# Design review: a nanobody against bacterial holo-[acyl-carrier-protein] synthase

The starting design was a 112-residue nanobody (VHH), modelled against helices and loops of bacterial holo-[acyl-carrier-protein] synthase.

Target sequence: MIRGIGTDIIDVKRIRASILRSPAFQKRVFSDNEITYCDEAKGRMRFERYAGRFAAKEAFLKACGTGLSGPFRFNEITVTHTPLKQPEITLMGQTAVTFQQTLGGKMFLSLSHLPQYAIATVLIEK

Starting design: EVQLVESGGGLVQAGGSLRLSCVASGILISDRQMAWYRQPPGNERDWVATIIETVGVLADSVKGRFTVSRDNAKNTLYLQMNSLEPEDTATYYCWDPDKNIWGQGTLVTVSS

Here is the predicted structure of the unmutated complex.
């Protein structure tokens, strides 16, 4: 049963500006493994990667709707990769606990980006 | 001692506007993430908005109608609520994730 689907599109320029202005923004929004992954890229691609991760987090929250009743943190909604190198959502810390206690279920992620925009879609199935 | 105090709630007709304030003491809101949640009567707490630095992220149900901001000089978090609907009726809380501290809440009632 599909419990929710969310799609979000993010202006890469907005995310670039936020990261360059504030190291605190970067650390509070992105997990350490996301920062490592995004920073392996150079120039424009680096910020396209960050925008994709941000879009994924927002898409996840949209897919949850009102079902995620409890505290969460953005850097605990993290994009990781499967052994086949496909992106997926992994929840950490208190955010994982909140999700398990409210919605639960299996999450699927699809990402795409261009120089100017990143888009993510998250589907939750239980 | 960390304390969050919300204010600005009240009774408003549908289509109206309110601005909620959350005054913080014991912490500086400028160097952390802050959030707004709301609890409709008889329901669980729902996420409304998060602000990280100058970037606001809003729940889909309020996107385009609400804006989250802060004034670092006043150590105050704001929620601007426009085009209010009866479904927005709730007690609104600000939340500091780092300390896991909530305010006491401010009641917003939107009449049809």
């Amino acid at each position: 049963m599909i419990r929710g689907i969310g799609t979000d599109i993010i202006d890469v320029k907005r995310i670039r500006a936020s990261i360059l202005r504030s190291p605190a923004f970067q650390k509070r929004v992105f997990s350490d493994n996301e920062i490592t992954y995004c920073d392996e890229a150079k120039g424009r691609m680096r910020f396209e990667r960050y925008a994709g991760r941000f879009a994924a987090k927002e898409a996840f929250l949209k897919a949850c709707g009102t079902g995620l009743s409890g505290p969460f943190r953005f850097n605990e909604i993290t994009v990781t990769h499967t052994p086949l190198k496909q992106p997926e959502i992994t929840l950490m810390g208190q955010t994982a606990v909140t999700f398990q206690q409210t919605l639960g279920g299996k999450m699927f992620l699809s990402l795409s980006h261009l120089p100017q925009y990143a888009i993510a879609t998250v589907l939750i199935e239980k | 001692e960390v304390q969050l105090v919300e204010s600005g709630g009240g009774l408003v007709q549908a289509g109206g506007s309110l601005r909620l304030s959350c005054v913080a003491s014991g912490i500086l809101i400028s160097d952390r993430q802050m959030a707004w949640y709301r609890q409709p009567p008889g329901n669980e707490r729902d996420w409304v908005a998060t602000i990280i630095e100058t970037v606001g992220v809003l729940a889909d149900s309020v996107k385009g109608r609400f804006t989250v901001s802060r004034d670092n000089a006043k150590n105050t978090l704001y929620l601007q609520m426009n085009s209010l609907e009866p479904e927005d009726t709730a007690t609104y809380y600000c939340w500091d994730p780092d300390k896991n501290i909530w305010g006491q809440g401010t009641l917003v009632t939107v009449s049809s």

Numbering is sequential along each chain and follows no antibody scheme. All structures and binding outcomes were computed, and none was measured experimentally.

The binder's CDR2 lay across a largely hydrophobic surface, where T50, I52, V55 and V57 together covered target F25, V29, F54 and F74. Beside them, binder E53 and T54 hydrogen-bonded to target S22 and R21, respectively. Framework residues Y37, E44 and W47, with W95 and P97 of CDR3, lined the target loop from S69 to R73. Binder D98 formed a salt bridge with target R28. This design served as the first lead.

## 1. I52W

Binder I52, in CDR2, rested against target F25, R28, V29 and F74. In the prediction, I52W seemed to hurt binding severely, and the variant could not be placed reliably on the target. There were no new contacts to interpret, but the indole was probably too large for the space that isoleucine had filled.

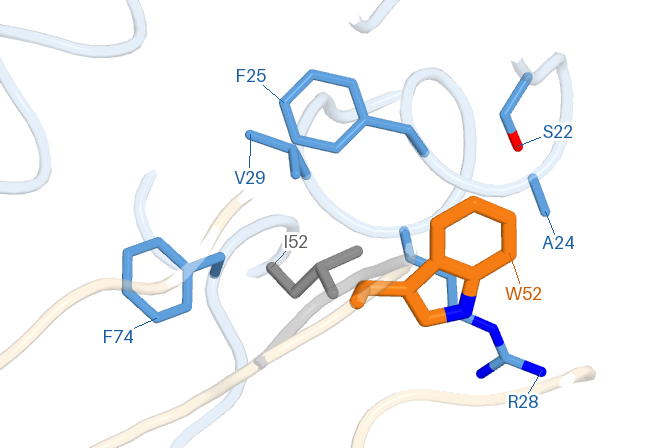
I52W laid onto the earlier pose near target F25, R28, V29 and F74, with the old side chain gray, the new one orange and target residues blue. In every panel, a dashed line is a polar contact in that particular model; a bond that most other predictions lack is treated as absent in the text.

## 2. V55F

Binder V55, also in CDR2, touched only target F25. Predicted binding improved under V55F, and this variant became the current lead.

The phenylalanine kept that contact and also reached target R14, I15, S18 and F54, suggesting that the ring filled space that valine had left open. Elsewhere, binder R45 gained a backbone-to-backbone hydrogen bond with target G70 and binder D46 a hydrogen bond to target S69, while binder E53 lost contact with target F25.

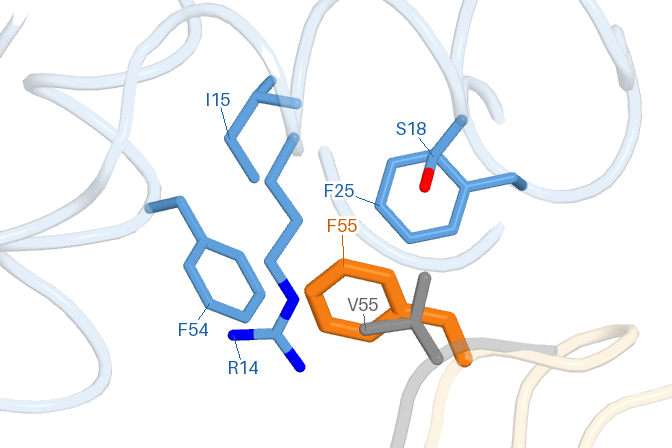
V55F with target R14, I15, S18, F25 and F54.

## 3. I52M/F55D

In the current lead, binder I52 contacted target F25, R28 and V29, and F55 lay among target R14, I15, S18, F25 and F54. Following I52M/F55D, the binder was expected to bind far less tightly, and no dependable pose emerged. Putting a short, charged side chain on a partly hydrophobic patch was a plausible cause, although the two substitutions were not separated.

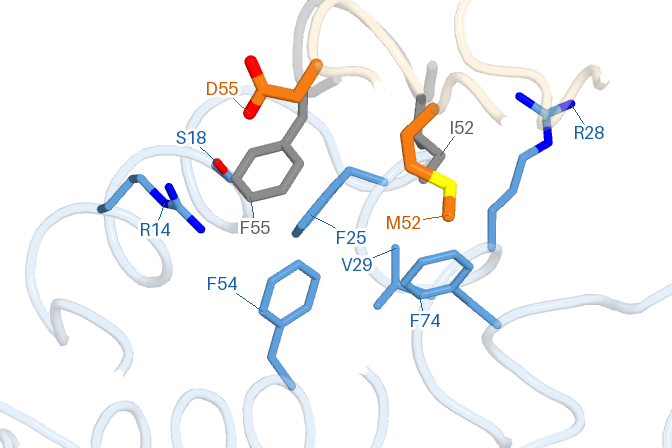
I52M/F55D with target R14, S18, F25, R28, V29 and F54.

## 4. I52Y

Tyrosine replaced binder I52 beside target F25, R28 and V29. Placed in the current lead, it seemed highly unfavorable to modelled binding, and the complex had no trustworthy arrangement. As with tryptophan, a large, rigid ring probably fitted this site poorly.

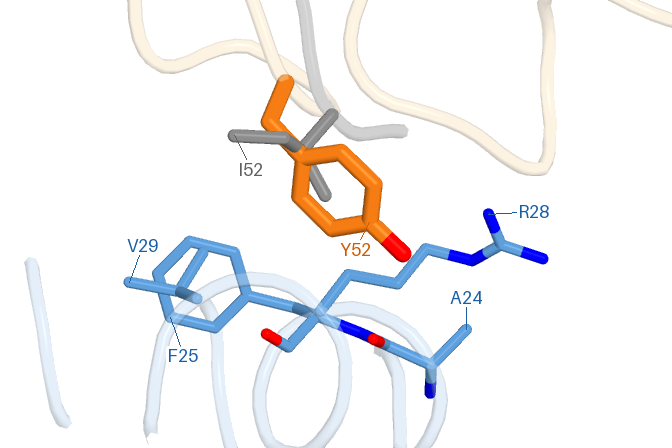
I52Y with target A24, F25, R28 and V29.

## 5. V57N

Binder V57, in CDR2, sat against target F54 and F74. V57N brought a loss of predicted affinity. The asparagine hydrogen-bonded to target E58 but gave up both aromatic contacts. Binder D31, R32 and Q33 picked up contacts, while Y37, E44 and R45 lost some with the target loop. The new polar interactions apparently did not repay the lost hydrophobic packing.

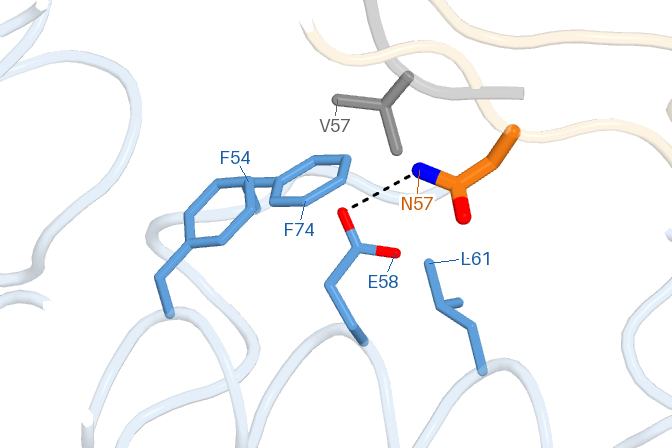
V57N with target F54, E58, L61 and F74.

## 6. Q33R/P97N

Binder Q33, in CDR1, only grazed target R28, R73 and F74, and binder P97 leaned on target R73. With Q33R/P97N swapped in, the design ended up a much weaker binder in the prediction, without a credible pose. An added arginine may have been repelled by the two target arginines, or losing proline may have loosened CDR3. Neither effect was isolated.

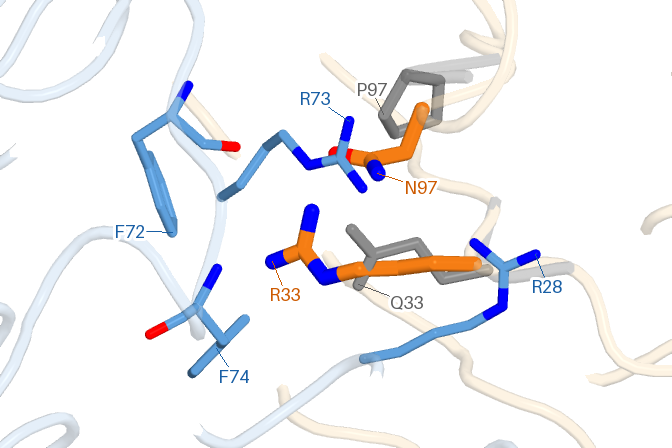
Q33R/P97N laid onto the earlier pose, with target R28, F72, R73 and F74.

## 7. T50V

Binder T50, in CDR2, contacted target F74, and valine exchanged its hydroxyl for a methyl group. T50V seemed to hurt predicted binding.

The valine touched both target F72 and F74, and binder Q33 gained hydrogen bonds to their backbones. However, binder E44, R45 and D46 lost their interactions with target S69 and G70. The local gains may have come at the expense of the framework's hold on the loop.

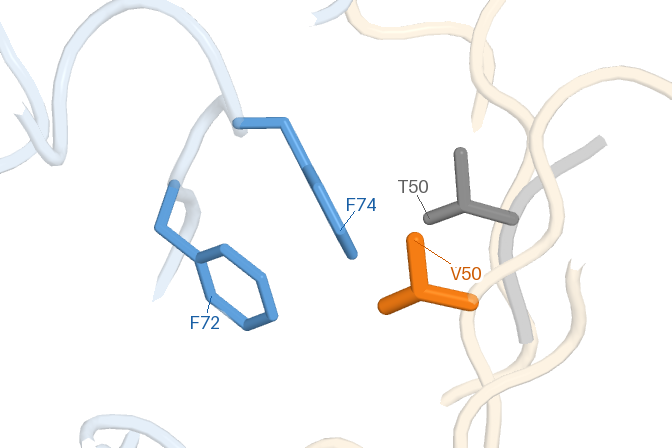
T50V with target F72 and F74.

## 8. E53D/V57I

Binder E53 touched and hydrogen-bonded to target S22, while V57 met target F54 and F74. Under E53D/V57I, computed binding improved, and both substitutions joined V55F in the current lead.

Each new residue kept the same partners, so the contacts did not explain the gain. Isoleucine may have filled the aromatic site more fully, or the shorter aspartate may have made its hydrogen bond with less loss of flexibility. The credit belonged to the pair.

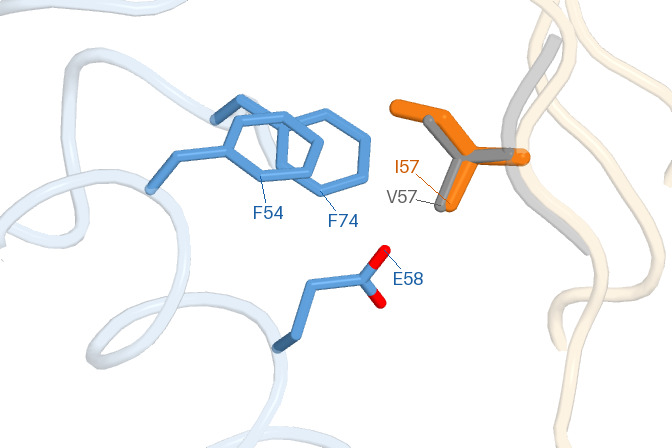
V57I with target F54, E58 and F74.

## 9. D31N

Binder D31, in CDR1, had only marginal contact with target A24 and R28 in the current lead. Following D31N, the design was predicted to bind about as tightly as before, and the substitution was not kept. Asparagine was equally peripheral, suggesting that the charge here contributed little.

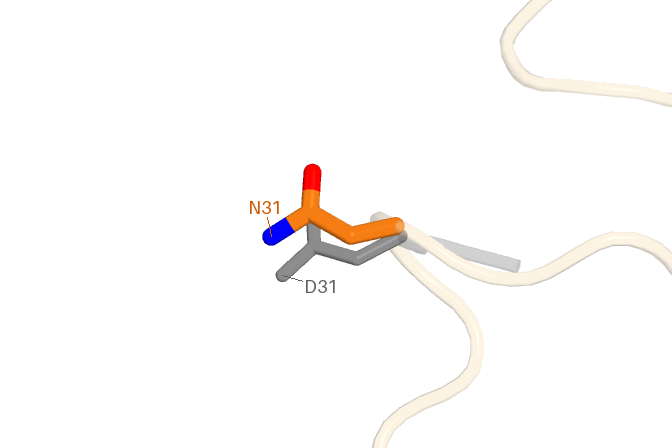
D31N, with no target residue near enough to be drawn.

## 10. D98Y

Binder D98, in CDR3, held the salt bridge with target R28. Tyrosine in its place appeared strongly unfavorable to predicted binding. It lay against that arginine and hydrogen-bonded to it, but a neutral ring probably could not replace the charge pairing. Binder Q33 also lost its packing against target R28, and binder R45 and D46 lost their hydrogen bonds to the target loop.

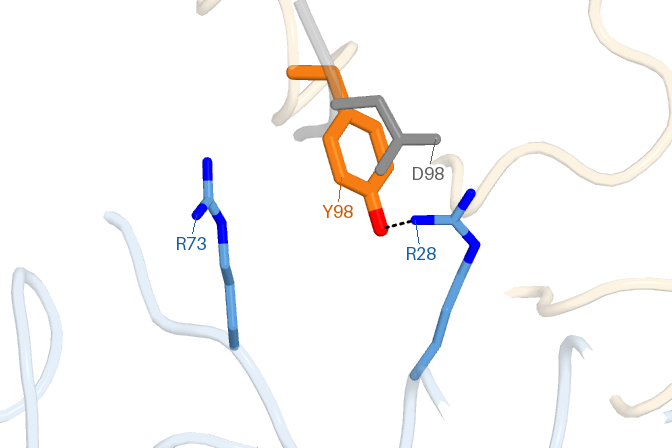
D98Y with target R28 and R73.

## 11. P97K

Binder P97 rested on target R73 and hydrogen-bonded to it through the backbone. P97K produced a large loss of predicted affinity. Lysine still touched that arginine, but lost the hydrogen bond and put a positive charge near target R28 and R73, making repulsion a likely cause. The loop hydrogen bonds from binder R45 and D46 also disappeared, and a new salt bridge from binder D60 to target K62 did not compensate.

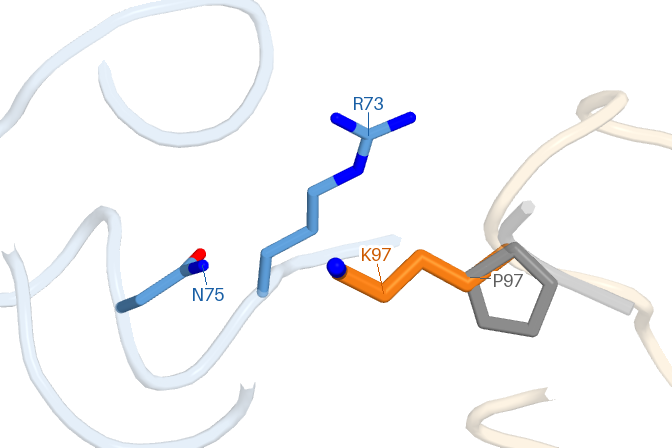
P97K with target R73 and N75.

## 12. F55K

Binder F55 occupied the patch formed by target R14, I15, S18, F25 and F54. Swapping in lysine left a far weaker predicted binder whose position on the target was uncertain. Removing the ring probably sacrificed packing while bringing a like charge toward target R14.

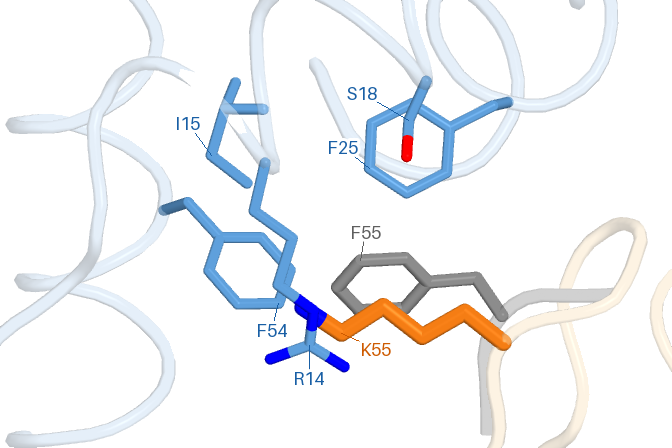
F55K laid onto the earlier pose, with target R14, I15, S18, F25 and F54.

## 13. I52Y

I52Y was tried again, now in the lead carrying E53D/V57I, where binder I52 touched target F25 and R28. It seemed to hurt modelled binding badly.

This time a pose emerged, but it had shifted. The tyrosine contacted target R28, V29 and F74, and binder Y37 lost its packing against target G70 and P71. The ring apparently could be accommodated only by displacing other parts of the interface.

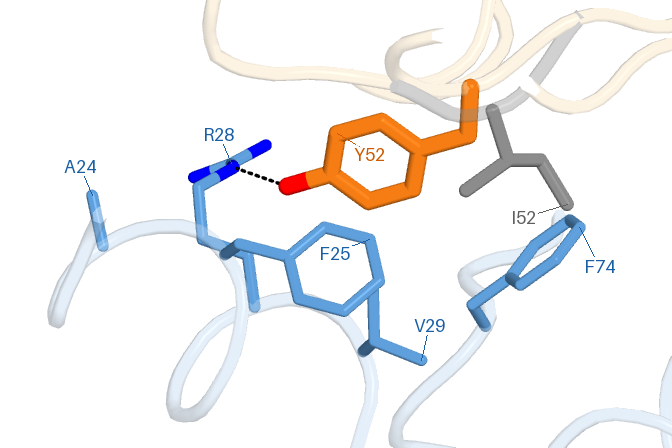
I52Y with target F25, R28, V29 and F74, the old binder laid onto the new pose.

## 14. I57L

Binder I57 lay against target F54 and F74. Predicted binding was essentially preserved under I57L, and the current lead kept isoleucine. Leucine reached the same two rings, although binder F55 lost contact with target R14 and F54. The site seemed to tolerate either branching pattern in an aliphatic side chain of this size.

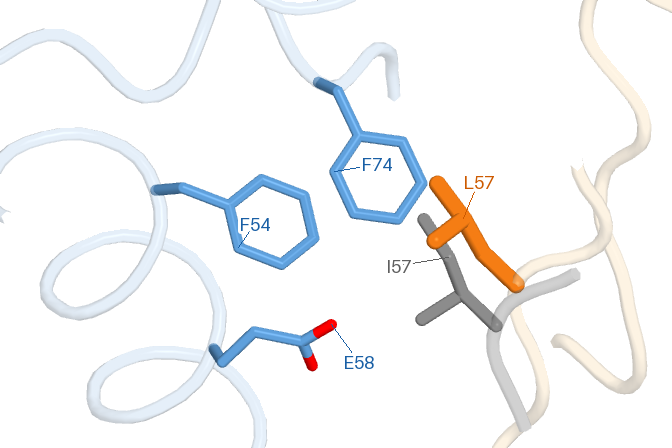
I57L with target F54, E58 and F74.

## 15. R32H

Binder R32, in CDR1, only brushed target R28. Following R32H, the binder was expected to bind more tightly, and the variant became the current lead. Histidine made similarly faint contact, so no new interaction accounted for the gain. Removing a positive charge near target R28 may have eased repulsion.

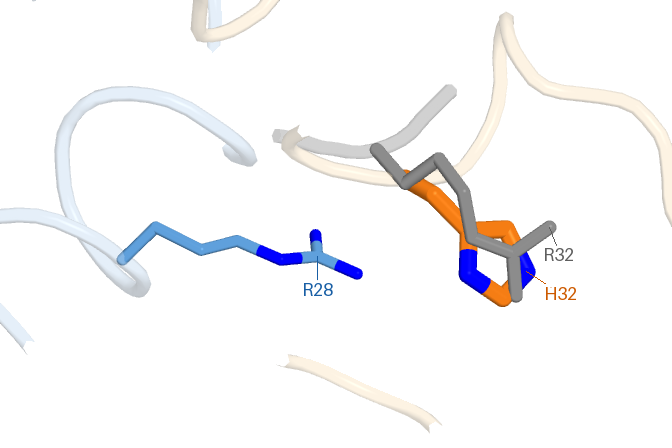
R32H with target R28.

## 16. D98S

Serine replaced binder D98, the salt-bridge partner of target R28. In the current lead, D98S seemed unfavorable to computed binding. The serine scarcely reached the arginine, and binder T54 lost its hydrogen bond to target R21. Together with D98Y, this pointed to the value of a negative charge here.

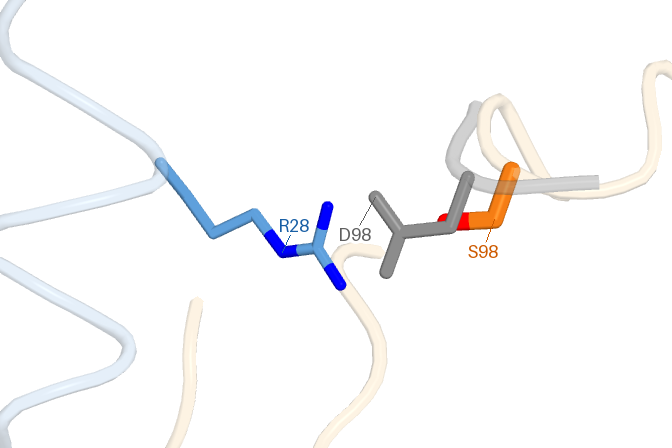
D98S with target R28.

## 17. W95Y

Binder W95, in CDR3, spanned target P71, F72 and R73. W95Y gave a loss of predicted affinity. Of those three contacts, tyrosine kept only the proline. Binder Y37 and R45 also lost hydrogen bonds to the target loop's backbone, though binder D46 gained contact with target T66. The smaller ring probably covered too little of the loop.

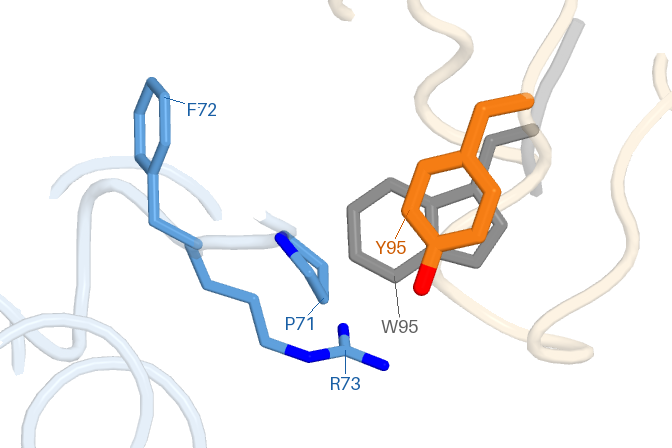
W95Y with target P71, F72 and R73.

## 18. I52V/N100I

Binder I52 contacted target F25 and R28, while N100, in CDR3, was only just within reach of target R73. With I52V/N100I swapped in, the design ended up a weaker predicted binder.

Both positions kept their partners, but binder Q33, D46 and W95 lost interactions with target R28, S69 and R73, respectively. Valine may have underfilled its site, or isoleucine may have suited the interface edge poorly. The variant could not distinguish these explanations.

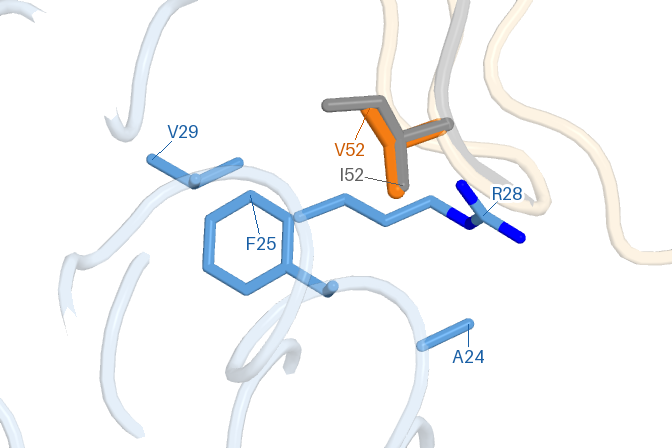
I52V with target A24, F25, R28 and V29.

## The final design

The best design was variant 15, which carried R32H/E53D/V55F/V57I relative to the start. Its interface was modelled with confidence, and its predicted binding was far better than that of the starting design.

Final sequence: EVQLVESGGGLVQAGGSLRLSCVASGILISDHQMAWYRQPPGNERDWVATIIDTFGILADSVKGRFTVSRDNAKNTLYLQMNSLEPEDTATYYCWDPDKNIWGQGTLVTVSS

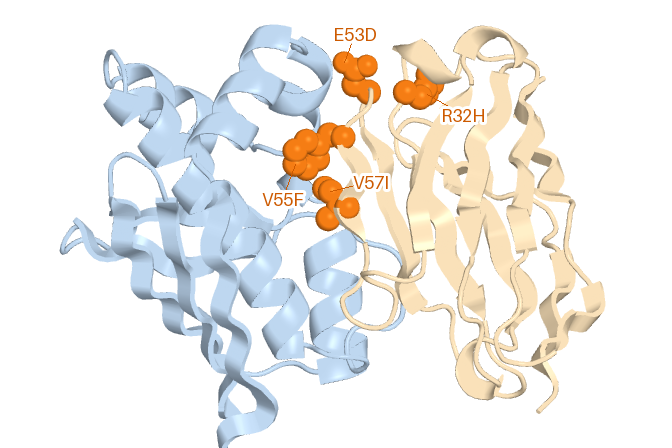
The final complex, with the target pale blue, the binder pale orange and the side chains changed by R32H/E53D/V55F/V57I as orange spheres.

## What this target wants from a binder

The predictions favored a closely fitted hydrophobic CDR2 over target F25, F54 and F74. On the binder, that meant phenylalanine at 55, isoleucine or leucine at 57, and isoleucine at 52. Threonine did better than valine at 50, so extra hydrophobicity did not help everywhere. Binder D53 kept the hydrogen bond to target S22, but was tested only together with V57I.

Around target R28 and R73, the predictions favored aspartate at binder position 98, proline at 97 and histidine over arginine at 32. Position 31 accepted aspartate or asparagine. Along the target loop from S69 to R73, they favored the broad ring of binder W95, supported by framework Y37 and E44 through W47. Hydrogen bonds from binder R45 and D46 repeatedly vanished in poorer variants, although their contribution was never tested directly.

The binder substitutions to avoid, by these predictions, were large aromatics at 52, charged residues at 55, a polar amide at 57, removal of the acid at 98, and added positive charge near the target's arginines.